The target is 8-oxo-dGTP diphosphatase from Prevotellaceae.

Target sequence: MKTIKVVAAVVTRDGKYLCMQRCRSRESYNSERWEFPGGKVEKDESDHQALIREIKEELDWNIYVGRKIATITHSYSDLTIELTAYWCKGGDEEFTMLEHLDAKWLAADELNSLKWTDADKKIVARILQDSITVTP

Starting minibinder sequence: MSVEEELEQLAEEILEAAIAMEEVKRKYISKGKLKDPNEIKELEKVIDQFIEIPALLVFILDELR

This is the structural model for those sequences.
């Protein structure tokens, strides 16, 4: 069974979370679903290096990668995905959407208004568990 | 310029240096000039420190606001 390592950036600003809408695809289960931006960790790079590279590619944006939120494992028939999410802060510049359909800054109690990918839904659940201790 | 703004600007400069070091690493690996897995791992560690230090600073400054 093949395992792919994927990283995601949970970028916060002013108590809100950056959420991004995936492009339309032929696979209906992920088409136009919402996600935290990120991508596959490539050979000879760390999780942090992968996040910085992916966010530059997708958003033309510098981010600061903080602590790990969680690692989620999700298995498809021939493929296992290890998704690790990190708390992040964005740089002062504005980002440019190079690959996504839409972006929203949402408060914690607004996150469930979006239709997330199945994997990122698990990250959202983890964020909401922790919001009792972080968000007033 | 405030102290916080100067520190944030320095954090950005350190992050840009880390990005540049990663580009050099990838370039030398692709040219076959950097092959030893131990040397690659040690360079990754150095680059990770340059990524982590400015991030820690930015998170600390954000909490102080």
């Amino acid at each position: 069974m093949k395992t792919i390592k994927v990283v995601a950036a949970v970028v916060t600003r002013d108590g809100k979370y950056l959420c991004m809408q995936r492009c339309r695809s032929r696979e209906s289960y992920n088409s136009e679903r919402w996600e935290f931006p990120g991508g596959k960790v490539e050979k000879d790079e760390s999780d942090h290096q992968a996040l910085i590279r992916e966010i530059k590619e997708e958003l033309d944006w510098n981010i600061y990668v903080g602590r790990k939120i969680a690692t989620i494992t999700h298995s498809y028939s021939d493929l296992t995905i290890e998704l690790t999410a990190y708390w992040c802060k964005g740089g002062d510049e504005e980002f440019t959407m190079l690959e996504h359909l839409d972006a929203k800054w949402l408060a914690a109690d607004e996150l469930n208004s979006l239709k997330w990918t199945d994997a990122d839904k698990k990250i959202v659940a983890r964020i909401l568990q922790d919001s009792i201790t972080v968000t007033p | 310029m405030s102290v916080e703004e100067e520190l944030e600007q320095l954090a950005e400069e350190i992050l840009e240096a880390a990005i540049a070091m990663e580009e050099v690493k990838r370039k030398y690996i692709s040219k076959g000039k950097l092959k030893d897995p131990n040397e690659i791992k040690e360079l990754e560690k150095v680059i990770d420190q340059f990524i982590e230090i400015p991030a820690l600073l930015v998170f600390i400054l954000d909490e102080l606001r």

All structures and all effects of substitutions described here were computed by prediction rather than measured.

## Design 1: Glu44Leu

In the binder's second helix, Glu44Leu greatly weakened predicted binding. Glu44 had rested against target Asp44 despite their shared negative charge. Leucine removed that pairing, but the variant could not be placed reliably on the target. A hydrophobic side chain may be a poor match for this polar loop. The starting sequence remained the running best.

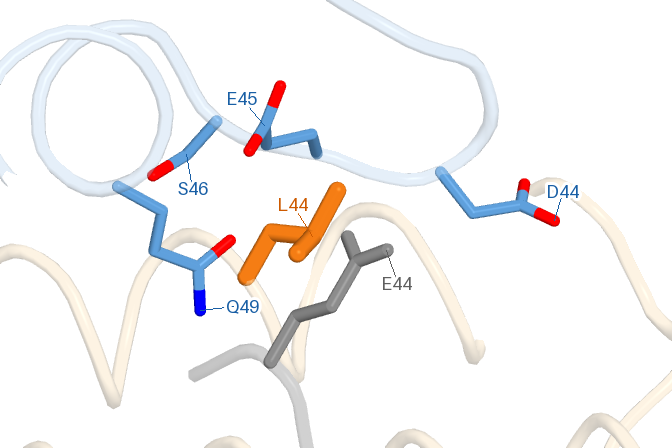
Glu44Leu with the old side chain in gray, the new one in orange, and target Asp44, Glu45, Ser46 and Gln49 in blue. Dashes in these pictures mark polar contacts in a single prediction; only those that persist from model to model count as bonds in the text.

## Design 2: Glu12Lys

Predicted binding under Glu12Lys was improved. Glu12, in the first helix, had made a backbone hydrogen bond to target Tyr64 while lying near the acidic target Glu93. Lysine kept the bond and formed a salt bridge with target Asp92, and binder Glu8 no longer sat close to that aspartate. Exchanging repulsion for attraction plausibly explains the gain. This design became the running best, and Lys12 was carried forward.

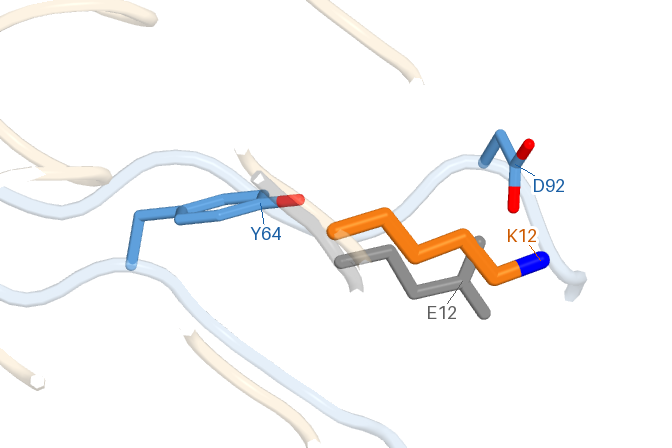
Glu12Lys with target Tyr64 and Asp92.

## Design 3: Lys12Arg + Glu39Phe

In the predictions, Lys12Arg + Glu39Phe appeared to compromise binding. Arginine reproduced lysine's contacts with target Tyr64 and Asp92, and binder position 39 had no consistent target partner before or after. Elsewhere, target Gln49 lost contacts with binder Glu44 and Ile47 while gaining one with Glu22, and binder Glu8 again approached target Asp92. The decline cannot be assigned to either substitution alone.

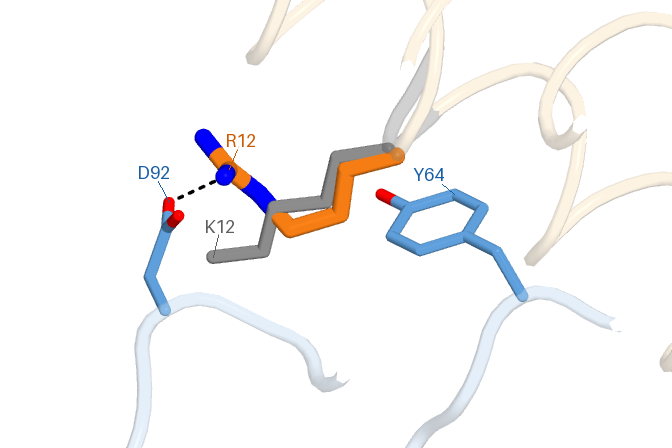
Lys12Arg with target Tyr64 and Asp92.

## Design 4: Lys25Asn

For the Lys25Asn variant, predicted binding deteriorated sharply. From the first helix, Lys25 had donated hydrogen bonds to target Gln49 and the backbone of target Asp44. With asparagine, no dependable arrangement of the complex emerged. Its short, neutral side chain probably could not span the distance to both partners.

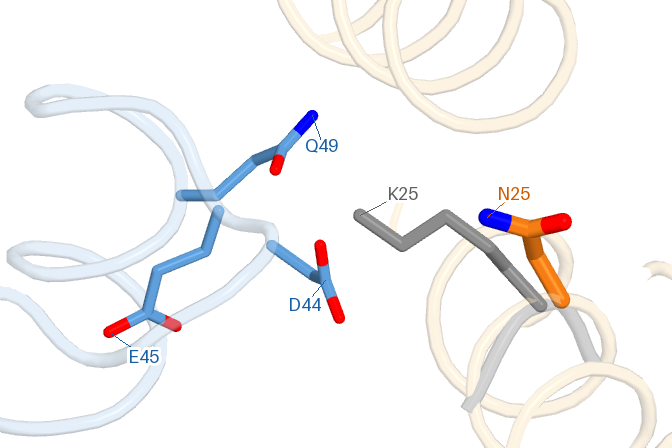
Lys25Asn overlaid on the earlier design's pose, with target Asp44, Glu45 and Gln49.

## Design 5: Ile40His

The second-helix substitution Ile40His was predicted to weaken binding. Ile40 had leaned on target Asp44, whereas histidine found no lasting contact. Binder Lys25 also lost its hydrogen bond to target Gln49, and binder Glu44 let go of target Glu45. The isoleucine may help seat the target loop so that neighbouring polar contacts can form.

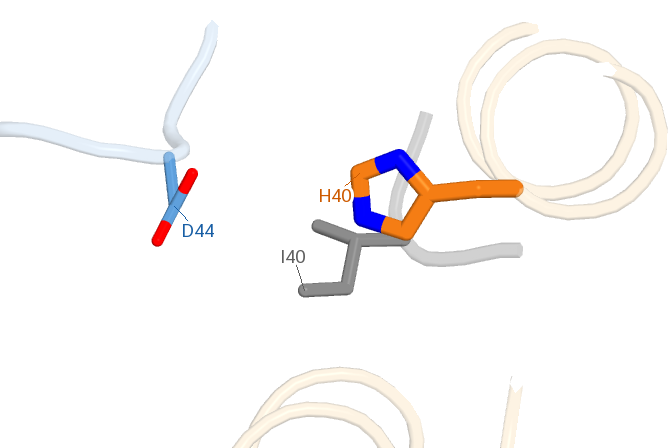
Ile40His with target Asp44.

## Design 6: Lys25Gln

Modelled binding under Lys25Gln was severely impaired, and the binder's position became uncertain. Glutamine is longer than asparagine and also donates hydrogen bonds, yet it too failed to stand in for lysine at target Asp44 and Gln49. Together, the two amides suggest that this site needs lysine's full reach, its positive charge, or both.

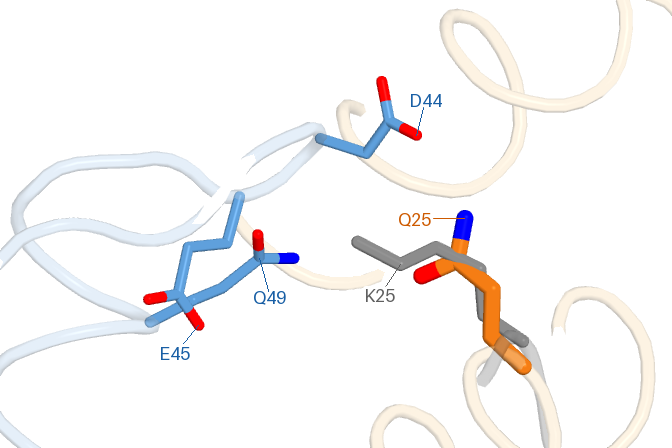
Lys25Gln with target Asp44, Glu45 and Gln49.

## Design 7: Asp62Trp

As computed, Asp62Trp appeared to compromise binding badly. Near the end of the second helix, Asp62 had lain against target Lys89 and formed a salt bridge with it. Tryptophan still touched the lysine but could not pair with its charge. Distant binder residues Lys25, Ile40 and Ile51 also lost contacts, so the missing charge or added bulk may have shifted the whole binder.

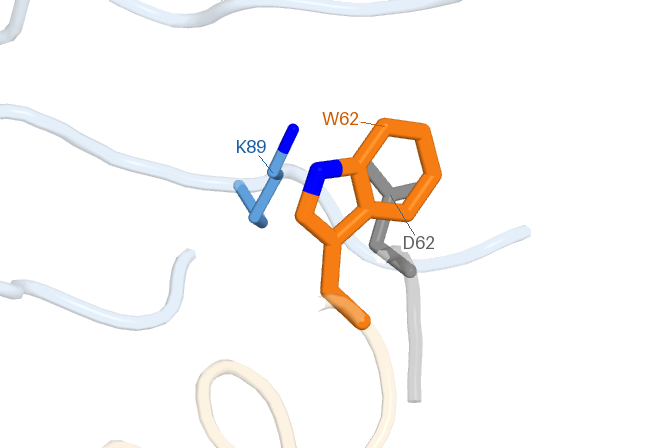
Asp62Trp with target Lys89.

## Design 8: Leu15Gly

For the Leu15Gly variant, binding was expected to deteriorate greatly. Leu15 had supported the ring of target Tyr64 from the first helix, and without it the complex had no trustworthy geometry. Glycine both removes a hydrophobic side chain and tends to destabilize helices, so either effect could be responsible.

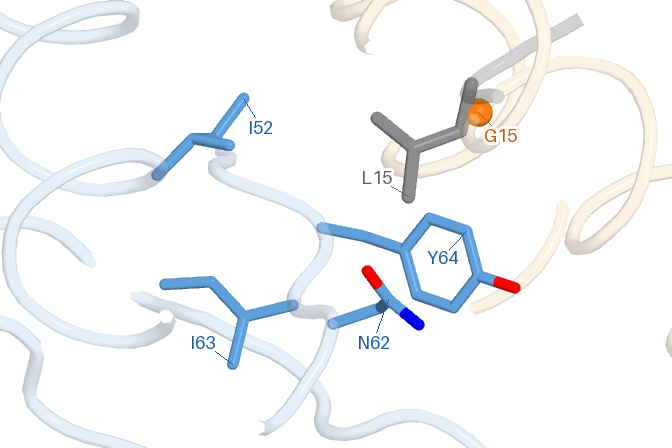
Leu15Gly with target Ile52, Asn62, Ile63 and Tyr64.

## Design 9: Ile51Leu + Phe59Trp

The paired second-helix substitutions Ile51Leu + Phe59Trp strongly weakened predicted binding. Ile51 had nestled against target helix residues His48, Gln49 and Ile52, while Phe59 covered target strand residues Gly66, Trp87, Cys88 and Lys89. The variant had no reliable bound position. Both replacements were hydrophobic, which suggests that shape matters at one or both sites, though their effects were not separated.

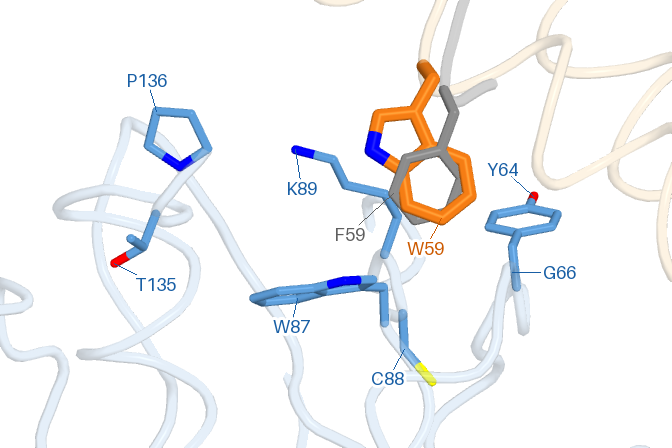
Phe59Trp with nearby target residues including Gly66, Trp87, Cys88 and Lys89.

## Design 10: Ile51Thr + Ala55Leu

Computed binding under Ile51Thr + Ala55Leu was heavily impaired, leaving the new contacts unresolved. Threonine offered the target helix less hydrophobic surface than isoleucine had. Leucine added bulk one turn along the binder helix, where the small Ala55 had fitted against target Tyr64. Lost packing, crowding or both could account for the result.

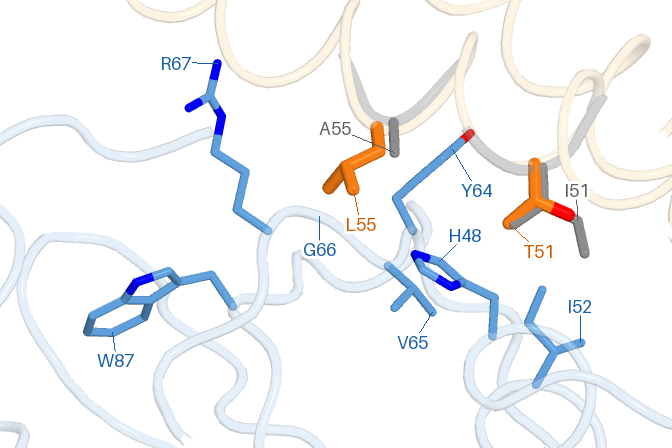
Ile51Thr + Ala55Leu overlaid on the earlier design's pose, with target residues including His48, Ile52, Tyr64 and Val65.

## Design 11: Ile19Met

According to the predictions, Ile19Met compromised binding severely. Methionine still met target Ile52 from the first helix, as isoleucine had. However, binder Lys25, Ile40 and Glu44 lost contacts with target Gln49, Asp44 and Glu45, respectively. The longer, more flexible side chain may have preserved the local contact while altering how the binder sat against the nearby loop.

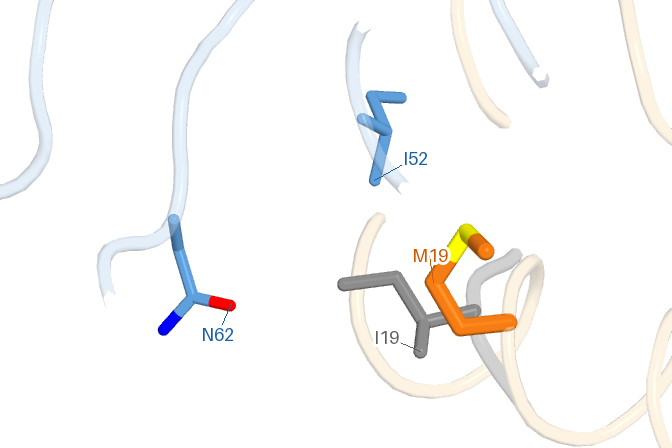
Ile19Met with target Ile52 and Asn62.

## Design 12: Ile51Lys + Phe59Met

For the Ile51Lys + Phe59Met variant, predicted binding fell steeply, and no credible placement was found. Lysine put a charge where isoleucine had packed against the target helix, and methionine removed the aromatic ring that had covered the target strands. Either could have been costly.

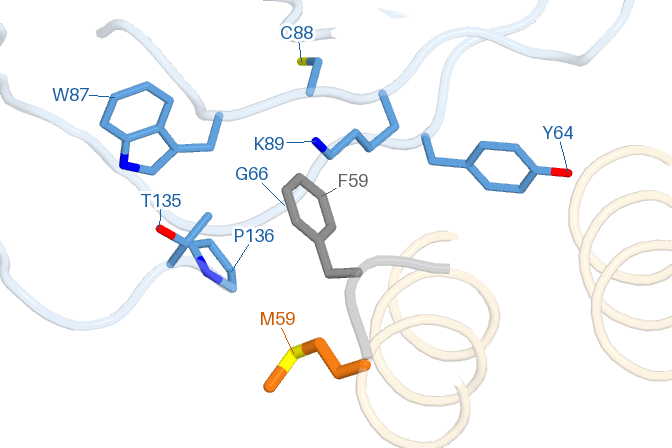
Phe59Met overlaid on the earlier design's pose, with target residues including Gly66, Trp87, Cys88 and Lys89.

## Design 13: Ile19Val

In the first helix, Ile19Val weakened modelled binding. Valine, one carbon shorter, only grazed target Ile52, and the same contacts of binder Lys25, Ile40 and Glu44 disappeared as with methionine. The penalty was milder, perhaps because valine retains isoleucine's branching near the backbone. Design 2 remained the running best.

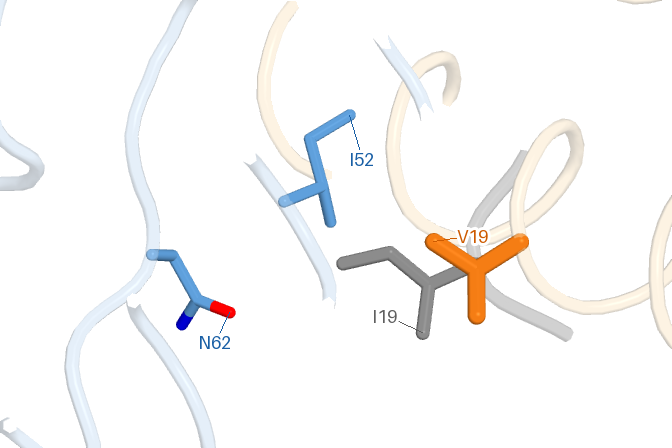
Ile19Val with target Ile52 and Asn62.

## Design 14: Glu44Asn + Ile51Ser

Predicted binding under Glu44Asn + Ile51Ser was improved. In the running best, binder Glu44 had contacted target Glu45 and Gln49; asparagine instead hydrogen-bonded to the backbone of target Asp44. Binder Arg26 also gained a salt bridge with target Glu42. Serine merely brushed the target helix that Ile51 had packed against, and binder Lys25 and Asp48 lost their hydrogen bonds to target Gln49.

Removing a negative charge beside the acidic loop may have outweighed those losses, although this comparison alone could not divide the credit. Both substitutions passed into the new running best.

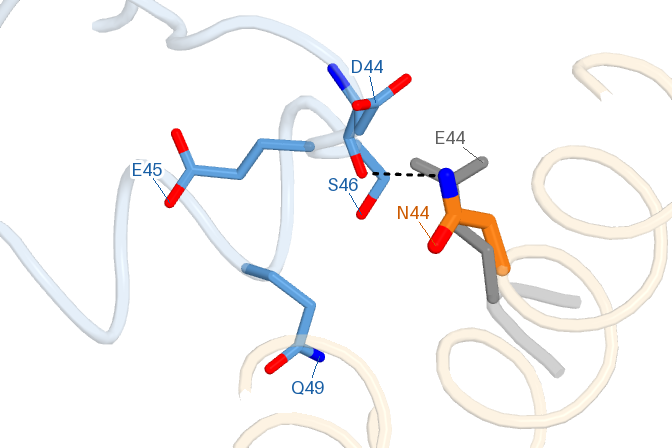
Glu44Asn with target Asp44, Glu45, Ser46 and Gln49.

## Design 15: Ala11Ile

As modelled, Ala11Ile appeared to compromise binding. Ala11, in the first helix, had scarcely reached target Tyr64. Isoleucine made fuller contact with it, and binder Asn44 gained packing against target Ser46. These added contacts do not explain the decline.

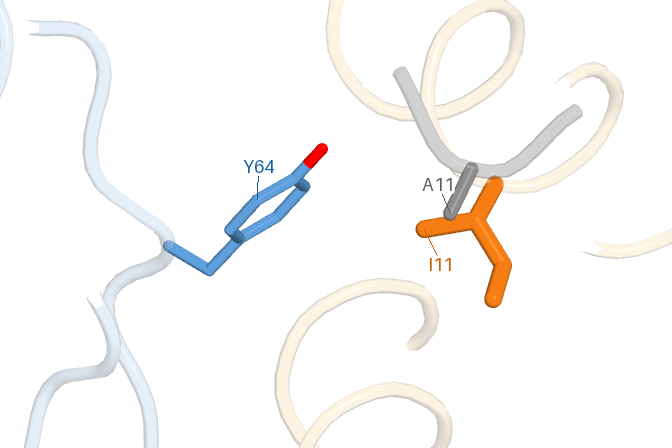
Ala11Ile with target Tyr64.

## Design 16: Ser51Ile

For the Ser51Ile variant, binding was predicted to improve. Restoring isoleucine turned serine's slight contact into packing against target His48, Gln49 and Ile52. Binder Lys25, Asn44 and Asp48 all gained hydrogen bonds to target Gln49, suggesting that this packing helps align the polar groups around it. Binder Arg26 lost its salt bridges with target Glu42 and Glu45, but also moved clear of the like-charged target Arg53.

This design became the running best. It differed from design 2 only by Glu44Asn, which isolated that substitution as favorable. Given leucine's poor showing there, binder position 44 seems to suit a neutral side chain that can still form hydrogen bonds.

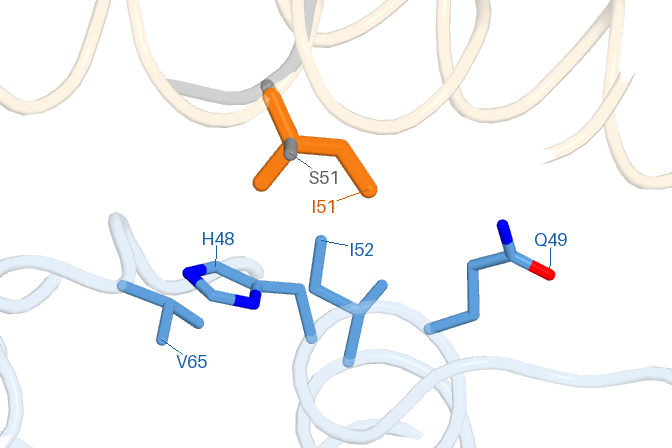
Ser51Ile with target His48, Gln49, Ile52 and Val65.

## Design 17: Glu22Ile

The first-helix substitution Glu22Ile left predicted binding about as it was. Glu22 had touched target Gln49 while lying near the negative charge of target Glu45. Isoleucine removed that pairing, kept the Gln49 contact and reached target Ile52. Among other shifts, binder Ile19 moved from target Ile52 to Asn62, and binder Ile51 lost target Gln49. Gains and losses may have cancelled, and the substitution was not kept.

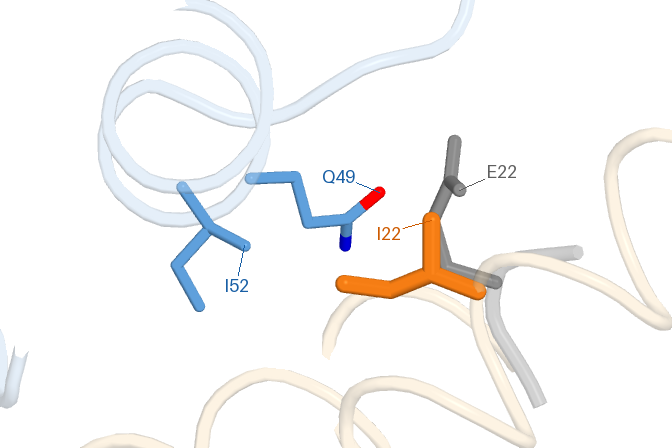
Glu22Ile with target Gln49 and Ile52.

## Design 18: Ala11Leu

Computed binding under Ala11Leu was impaired. Like alanine, leucine made only glancing contact with target Tyr64, and no other contacts changed to explain the result. Both larger hydrophobic residues tried here thus fared worse than alanine.

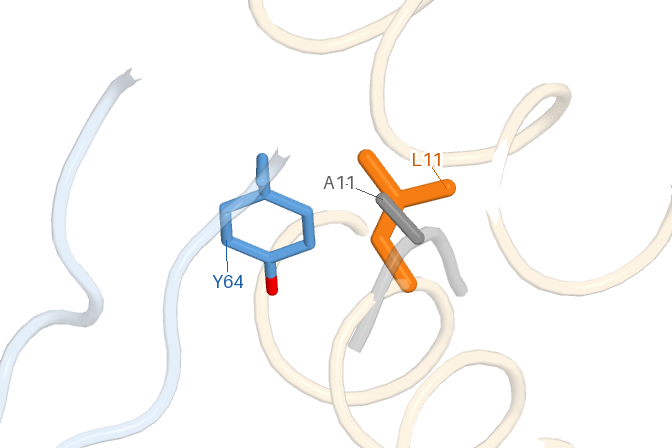
Ala11Leu with target Tyr64.

## Design 19: Glu8Arg

In the predictions, Glu8Arg appeared to boost binding. Both side chains, early in the first helix, only skimmed target Tyr64. Binder Ala11 settled against that tyrosine, while binder Phe59 lost contact with target Gly66. Arginine formed no salt bridge, so its direct contacts do not explain the gain. Since Glu8 had approached target Asp92 in some earlier designs, a better long-range charge match is one possibility. This design became the running best.

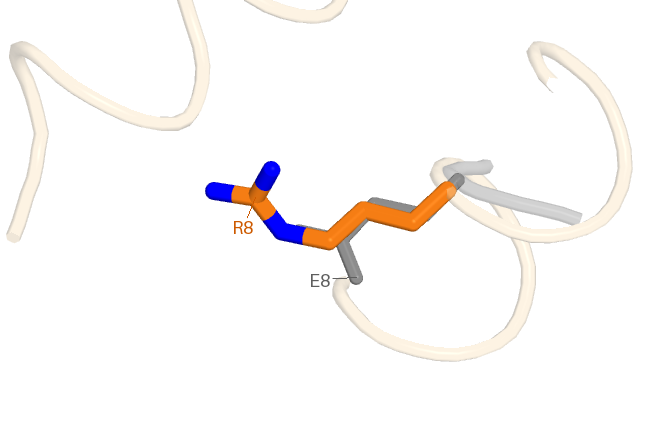
Glu8Arg, with no target residue close enough to be drawn.

## What the target wants from a binder

Design 19 was the best overall. It carried Glu8Arg + Glu12Lys + Glu44Asn, had a confidently modelled interface, and was predicted to bind far better than the start.

Final sequence: MSVEEELRQLAKEILEAAIAMEEVKRKYISKGKLKDPNEIKELNKVIDQFIEIPALLVFILDELR

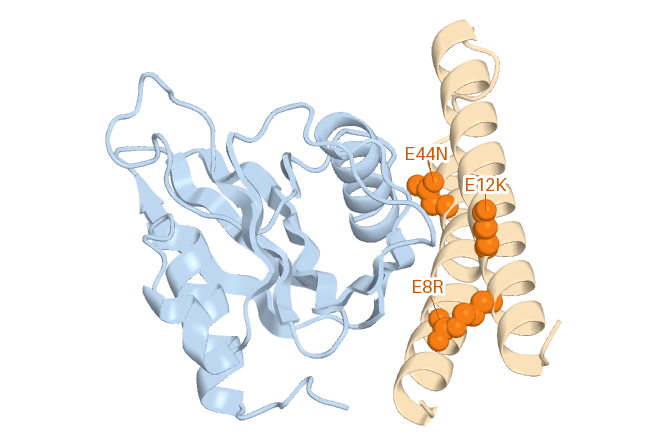
The final complex, with the target in pale blue, the binder in pale orange, and the side chains from Glu8Arg + Glu12Lys + Glu44Asn as orange spheres.

Around the target's acidic loop and Gln49, the predictions favor hydrogen bonds from binder Lys25, Asn44 and Asp48, flanked by packing from Ile29, Ile40 and Ile47. They prefer a long, positive side chain at position 25 and a neutral, polar one at 44.

For packing, they favor isoleucines at binder positions 19 and 51 against the target helix, and binder Ala11, Leu15, Pro54, Ala55 and Val58 around target Tyr64. Binder Phe59 covered target Trp87, Cys88 and Lys89, although it and Ala55 were changed only in pairs, leaving their individual requirements uncertain.

For charge, they favor an acid at binder position 62 opposite target Lys89, and positive residues at 8 and 12. The salt bridge from Lys12 to target Asp92 was absent from the final complex, so general charge matching may matter more there than one ion pair.

The predictions argue against amides at binder position 25, leucine at 44, histidine at 40, glycine at 15 and tryptophan at 62. They also discourage added bulk at 11 and even conservative replacements of Ile19.